# A minibinder against bacterial asymmetrical bis(5'-nucleosyl)-tetraphosphatase

The starting design is a 94-residue minibinder that rests mainly through its second and third helices on loops and strands of its target, a bacterial asymmetrical bis(5'-nucleosyl)-tetraphosphatase. All structures and binding effects here are computed rather than measured, and may be mistaken.

Target sequence: MKVKTLSAGVIVVRRENGEWRYLLLRAYNYWDFPKGIVEPGEDPLQAAIREVKEETGIEDLVFRWGYDYRETPPYGKGKVARYYVAETRTRKVILPVSPELGRPEHDEYRWVSYEEARRLLSPRVVPILDWAHRLITGALKAPPPTTAPQNGDGRSNGSH

Starting binder: GDDDEDDLTITVRLDPDDPDNIIILLDGPDFTVDQVAEALVRAYRLLGGSAKLTAELEHLAEHLLENNFQDDDNGVATITVSKAELREAARRAQ

Both helices meet the target's Tyr28 and Tyr30, while a binder loop reaches target Lys4 and Lys77. Each step makes one mutation in the incumbent, the best binder so far.

## Step 1

Problem: What does tyrosine in place of Asp30 do in the binder's loop?

Solution: The ranking hardly moves, and the incumbent stays. A salt bridge to target Lys4 becomes packing against the same lysine, perhaps an even trade.

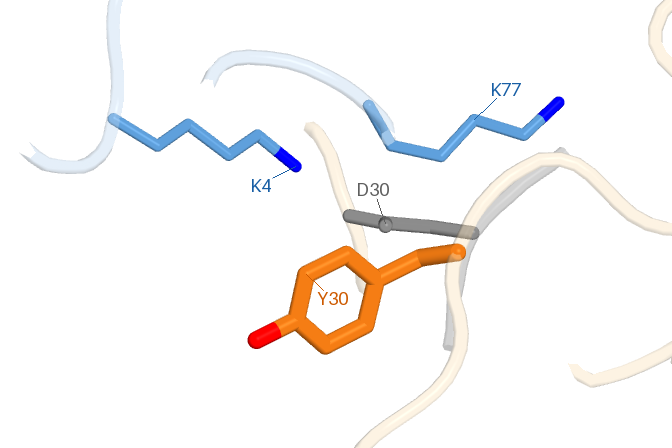
Tyrosine (orange) in place of Asp30 (gray), with target Lys4 and Lys77 in blue. These views use one predicted model apiece and draw its polar contacts as dashes; the text counts only contacts that most of the models share.

## Step 2

Problem: How does lysine in place of Glu66, on the second helix, fare?

Solution: It ranks worse and is dropped. Glutamate forms a salt bridge with target Lys35 and hydrogen bonds with Tyr75 and, through the backbone, Arg124. Lysine only grazes these residues, probably because their positive charges repel it.

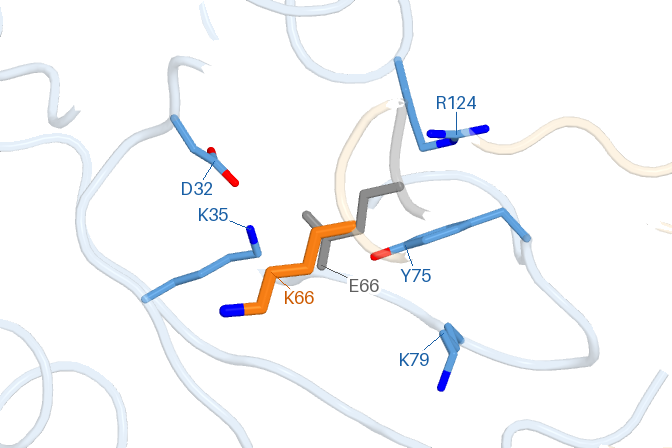
Lysine in place of Glu66, among target Asp32, Lys35, Tyr75, Lys79 and Arg124.

## Step 3

Problem: What follows from methionine in place of Asn67, on the second helix?

Solution: The prediction is level, so asparagine stays. Methionine keeps the contact with target Tyr30 and also reaches Asp32, with no evident benefit.

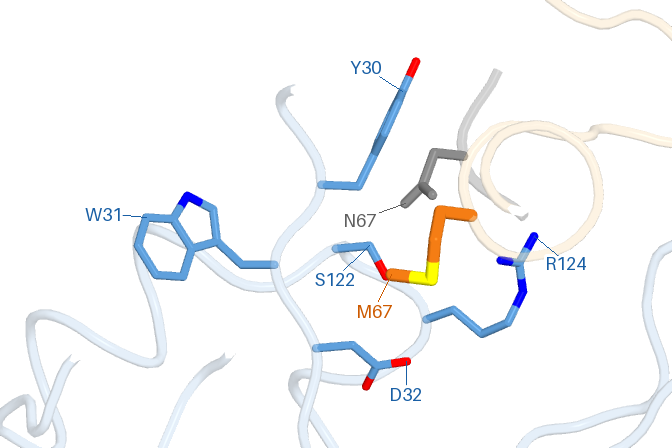
Methionine in place of Asn67, near target Tyr30, Asp32 and Arg124.

## Step 4

Problem: Where does tryptophan in place of Ala89, on the third helix, rank?

Solution: It comes out behind in the prediction. Either residue lies against target Tyr28, but binder Glu85 loses its hydrogen bond to target Tyr30, and binder Arg92 its packing against target Arg103. The bulky ring may displace its neighbors.

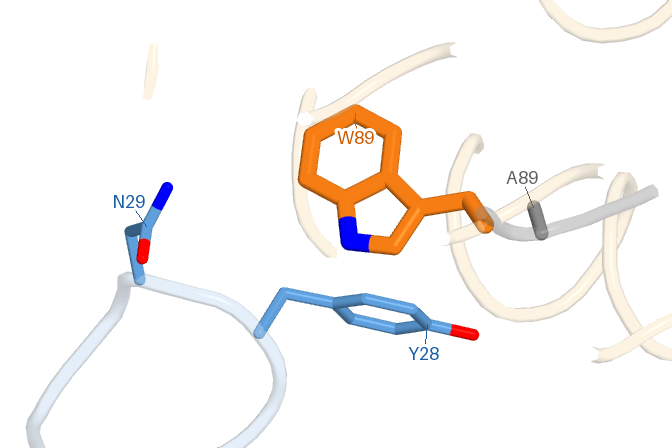
Tryptophan in place of Ala89, beside target Tyr28 and Asn29.

## Step 5

Problem: Does lysine in place of His59, on the second helix, alter the ranking?

Solution: Not appreciably, and histidine remains. Both touch target Leu101 and Glu105. Lysine swaps a hydrogen bond to the Glu105 backbone for a salt bridge and reaches target Tyr28, which binder Ala89 no longer touches. These changes may cancel.

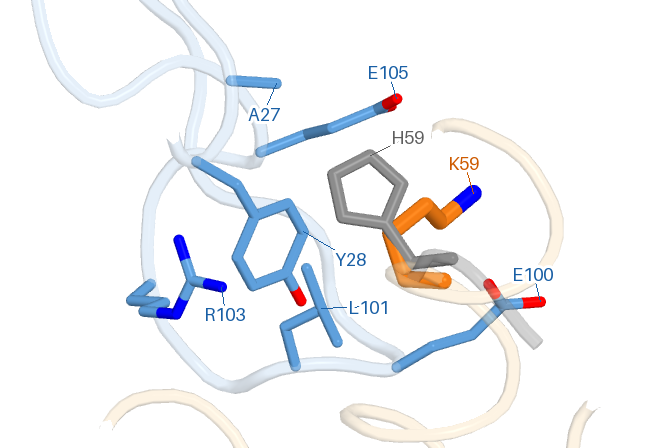
Lysine in place of His59, with target Tyr28, Leu101 and Glu105.

## Step 6

Problem: What is the effect of glutamine in place of Leu60, on the second helix?

Solution: The mutation is predicted to diminish binding. Glutamine still meets target Tyr28, but its polar amide probably suits the aromatic ring less well than leucine's hydrocarbon does.

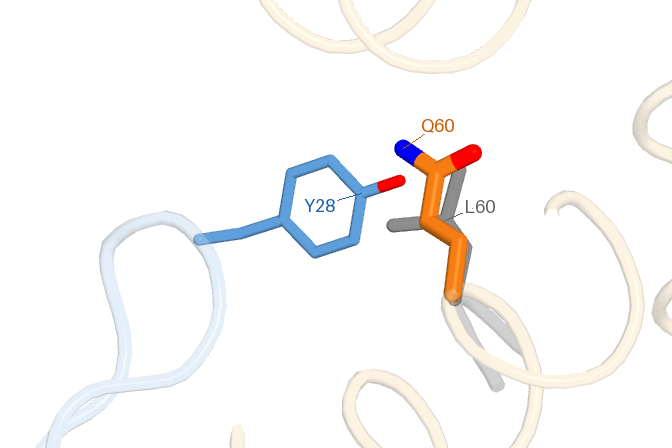
Glutamine in place of Leu60, against target Tyr28.

## Step 7

Problem: How does aspartate in place of Glu66 compare with the incumbent?

Solution: It ranks better and becomes the incumbent. Aspartate keeps the bonds to target Lys35, Tyr75 and Arg124 and adds a salt bridge to Lys79, although the target's negative Asp32 remains close. The shorter side chain seems to position its charge better between the lysines.

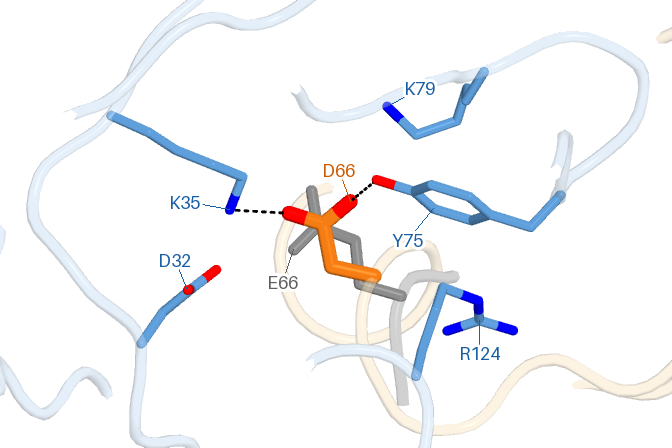
Aspartate in place of Glu66, among target Asp32, Lys35, Tyr75, Lys79 and Arg124.

## Step 8

Problem: What happens with isoleucine in place of Glu85, on the third helix?

Solution: The designs rank about equally, so glutamate stays. Hydrogen bonds to target Asn29 and Tyr30 disappear, while packing spreads from Tyr30 to Tyr28 and Asn29, which may compensate.

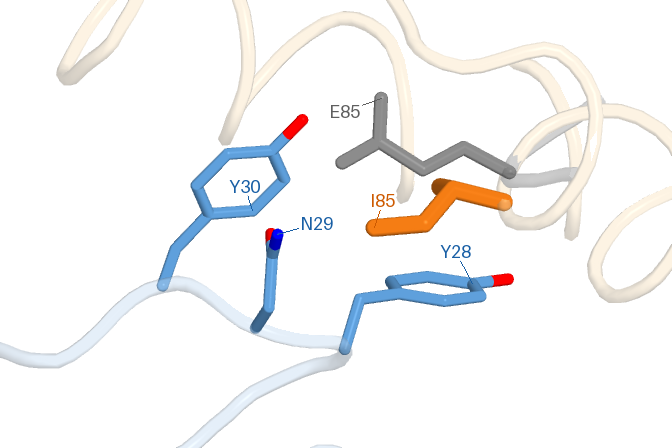
Isoleucine in place of Glu85, beside target Tyr28, Asn29 and Tyr30.

## Step 9

Problem: How does the second helix take proline in place of Ala55?

Solution: Predicted binding is much the same, and alanine is retained. Both residues rest against target Glu100. Proline often disrupts helices but appears tolerated here.

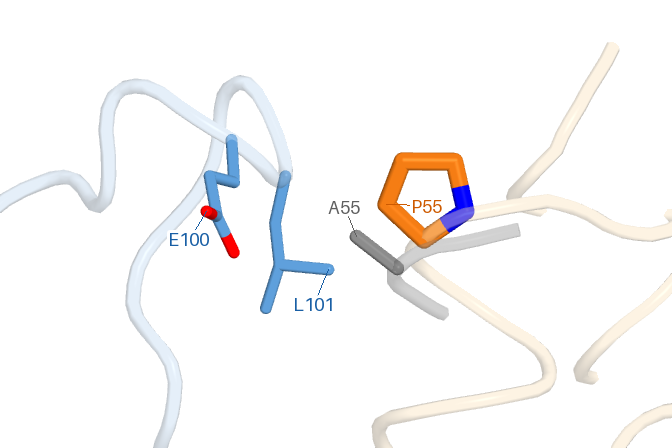
Proline in place of Ala55, near target Glu100 and Leu101.

## Step 10

Problem: What comes of methionine in place of Leu64, on the second helix?

Solution: This design ranks far worse. Methionine still touches target Tyr30, but binder Ala55 loses contact with target Glu100, and binder Glu88 with target Tyr28. Leucine's branched shape may help seat both helices, though the contacts do not fully explain so large a drop.

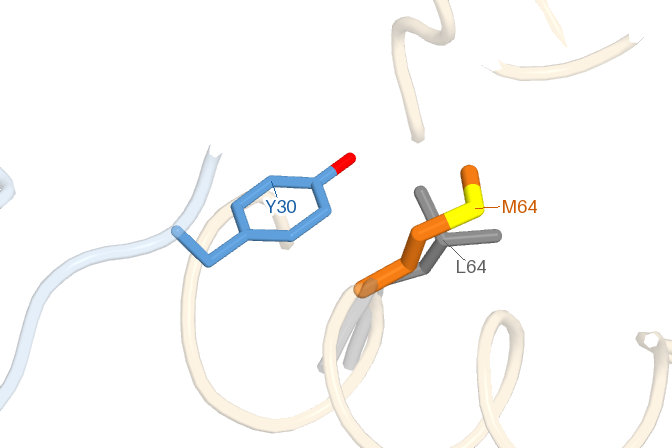
Methionine in place of Leu64, against target Tyr30.

## Step 11

Problem: How does valine in place of Ala89 fare?

Solution: Valine comes out behind in the prediction. It keeps alanine's contact with target Tyr28, but packing around that ring shifts: binder His59 and His63 gain contact and Glu88 loses it. Together with the tryptophan result, this suggests there is little spare room.

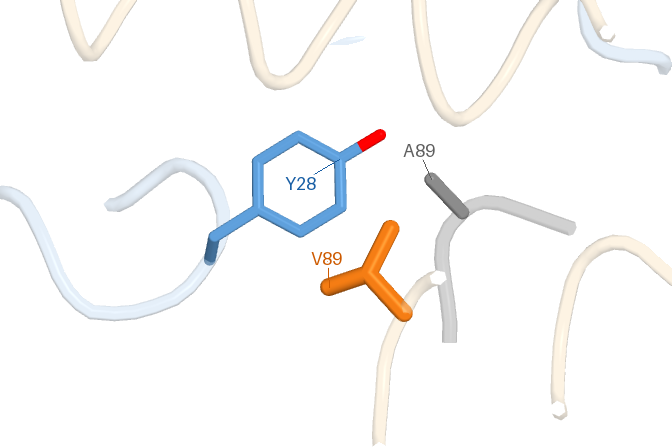
Valine in place of Ala89, beside target Tyr28.

## Step 12

Problem: What does isoleucine in place of Arg92 do on the third helix?

Solution: It is predicted to diminish binding. Arginine lies against target Tyr28 and Arg103 and forms a salt bridge with Asp107, whereas isoleucine merely brushes Arg103. Those losses apparently outweigh relief from the repulsion between the arginines.

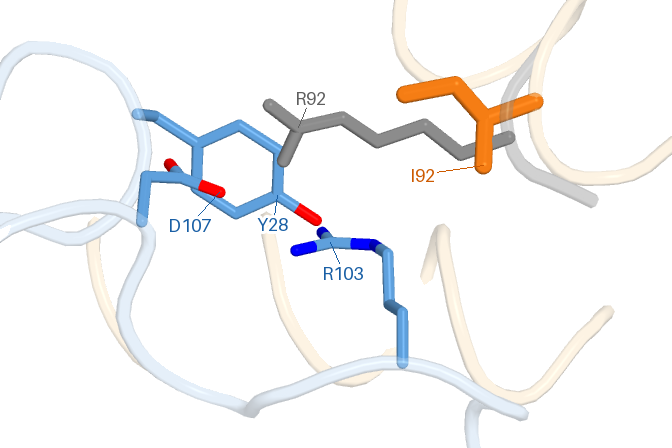
Isoleucine in place of Arg92, with target Tyr28, Arg103 and Asp107.

## Step 13

Problem: Where does methionine in place of Leu60 rank?

Solution: It ranks worse than the incumbent. Its contact with target Tyr28 persists, but binder Glu85 parts from target Tyr30, and binder Glu88 from target Tyr28. Since glutamine also falls behind, leucine's shape probably matters as well as its hydrophobicity.

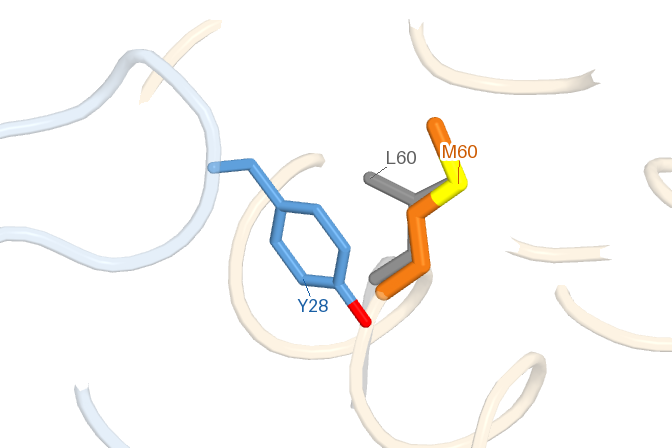
Methionine in place of Leu60, against target Tyr28.

## Step 14

Problem: What results from asparagine in place of Asp71, on the third strand?

Solution: The prediction scarcely changes, so aspartate stays. In the incumbent it only skims target Gly76 and Lys77, and asparagine makes no lasting contact, so there seems little to lose.

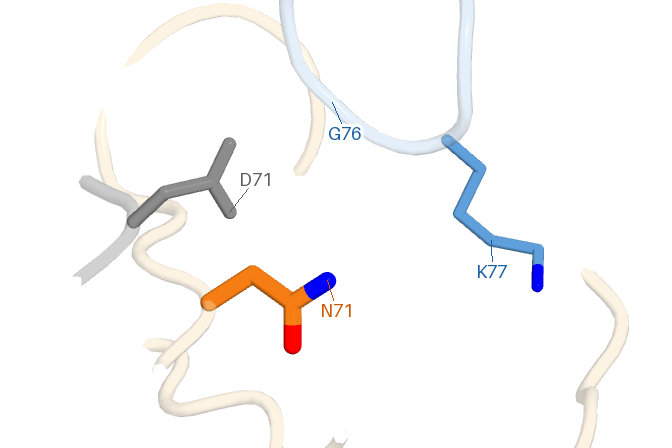
Asparagine in place of Asp71, near target Gly76 and Lys77.

## Step 15

Problem: What is the effect of leucine in place of His63, on the second helix?

Solution: The mutation is predicted to boost binding and joins Asp66 in the incumbent. Leucine keeps histidine's contacts with target Ala27 and Tyr30 and adds Tyr28. A nonpolar side chain plausibly fits this largely aromatic patch better.

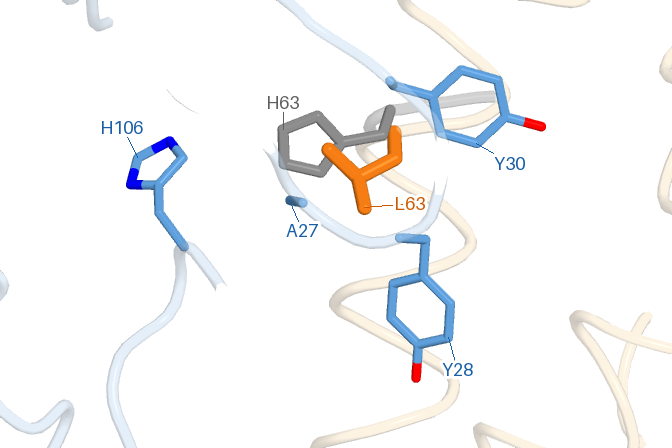
Leucine in place of His63, among target Ala27, Tyr28 and Tyr30.

## Step 16

Problem: How does glutamine in place of Asn68, in the loop after the second helix, compare?

Solution: It comes out about even and is not kept. Glutamine still touches target Tyr30 but loses asparagine's hydrogen bond to it. A salt bridge gained between binder Asp71 and target Lys77 may offset that.

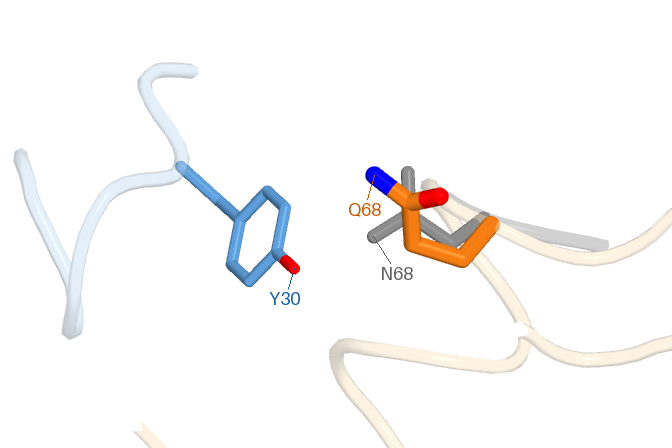
Glutamine in place of Asn68, beside target Tyr30.

## The final design and what the target favors

The best design carries aspartate in place of Glu66 and leucine in place of His63. It ranks far better than the start, and its interface is predicted with confidence.

Final binder: GDDDEDDLTITVRLDPDDPDNIIILLDGPDFTVDQVAEALVRAYRLLGGSAKLTAELEHLAELLLDNNFQDDDNGVATITVSKAELREAARRAQ

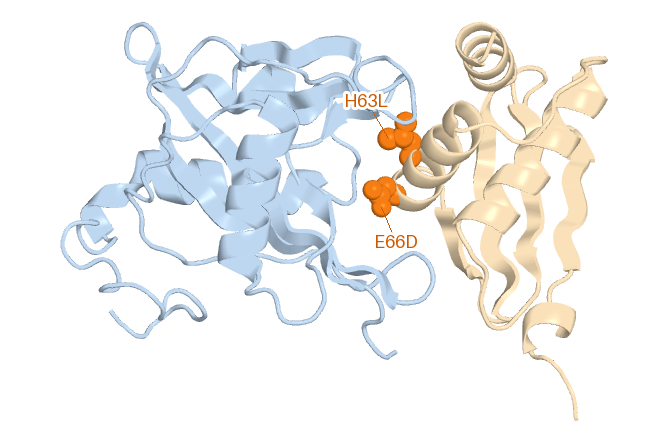
The final complex, with the target pale blue, the binder pale orange, and binder Leu63 and Asp66 as orange spheres.

The predictions favor close nonpolar packing around target Tyr28 and Tyr30, supplied by leucines at binder positions 60, 63 and 64 and a small alanine at 89. They also favor a short acid at 66, pairing with target Lys35 and Lys79, and arginine at 92, reaching target Asp107. Binder positions 30, 55, 59, 67, 68, 71 and 85 each tolerate the one alternative tried, without gain.

The predictions disfavor a positive charge at 66, larger residues at 89, isoleucine at 92, and glutamine or methionine at 60. Methionine at 64 carries the largest penalty, which suggests that side chains meeting these tyrosines need a matching shape as well as hydrophobicity.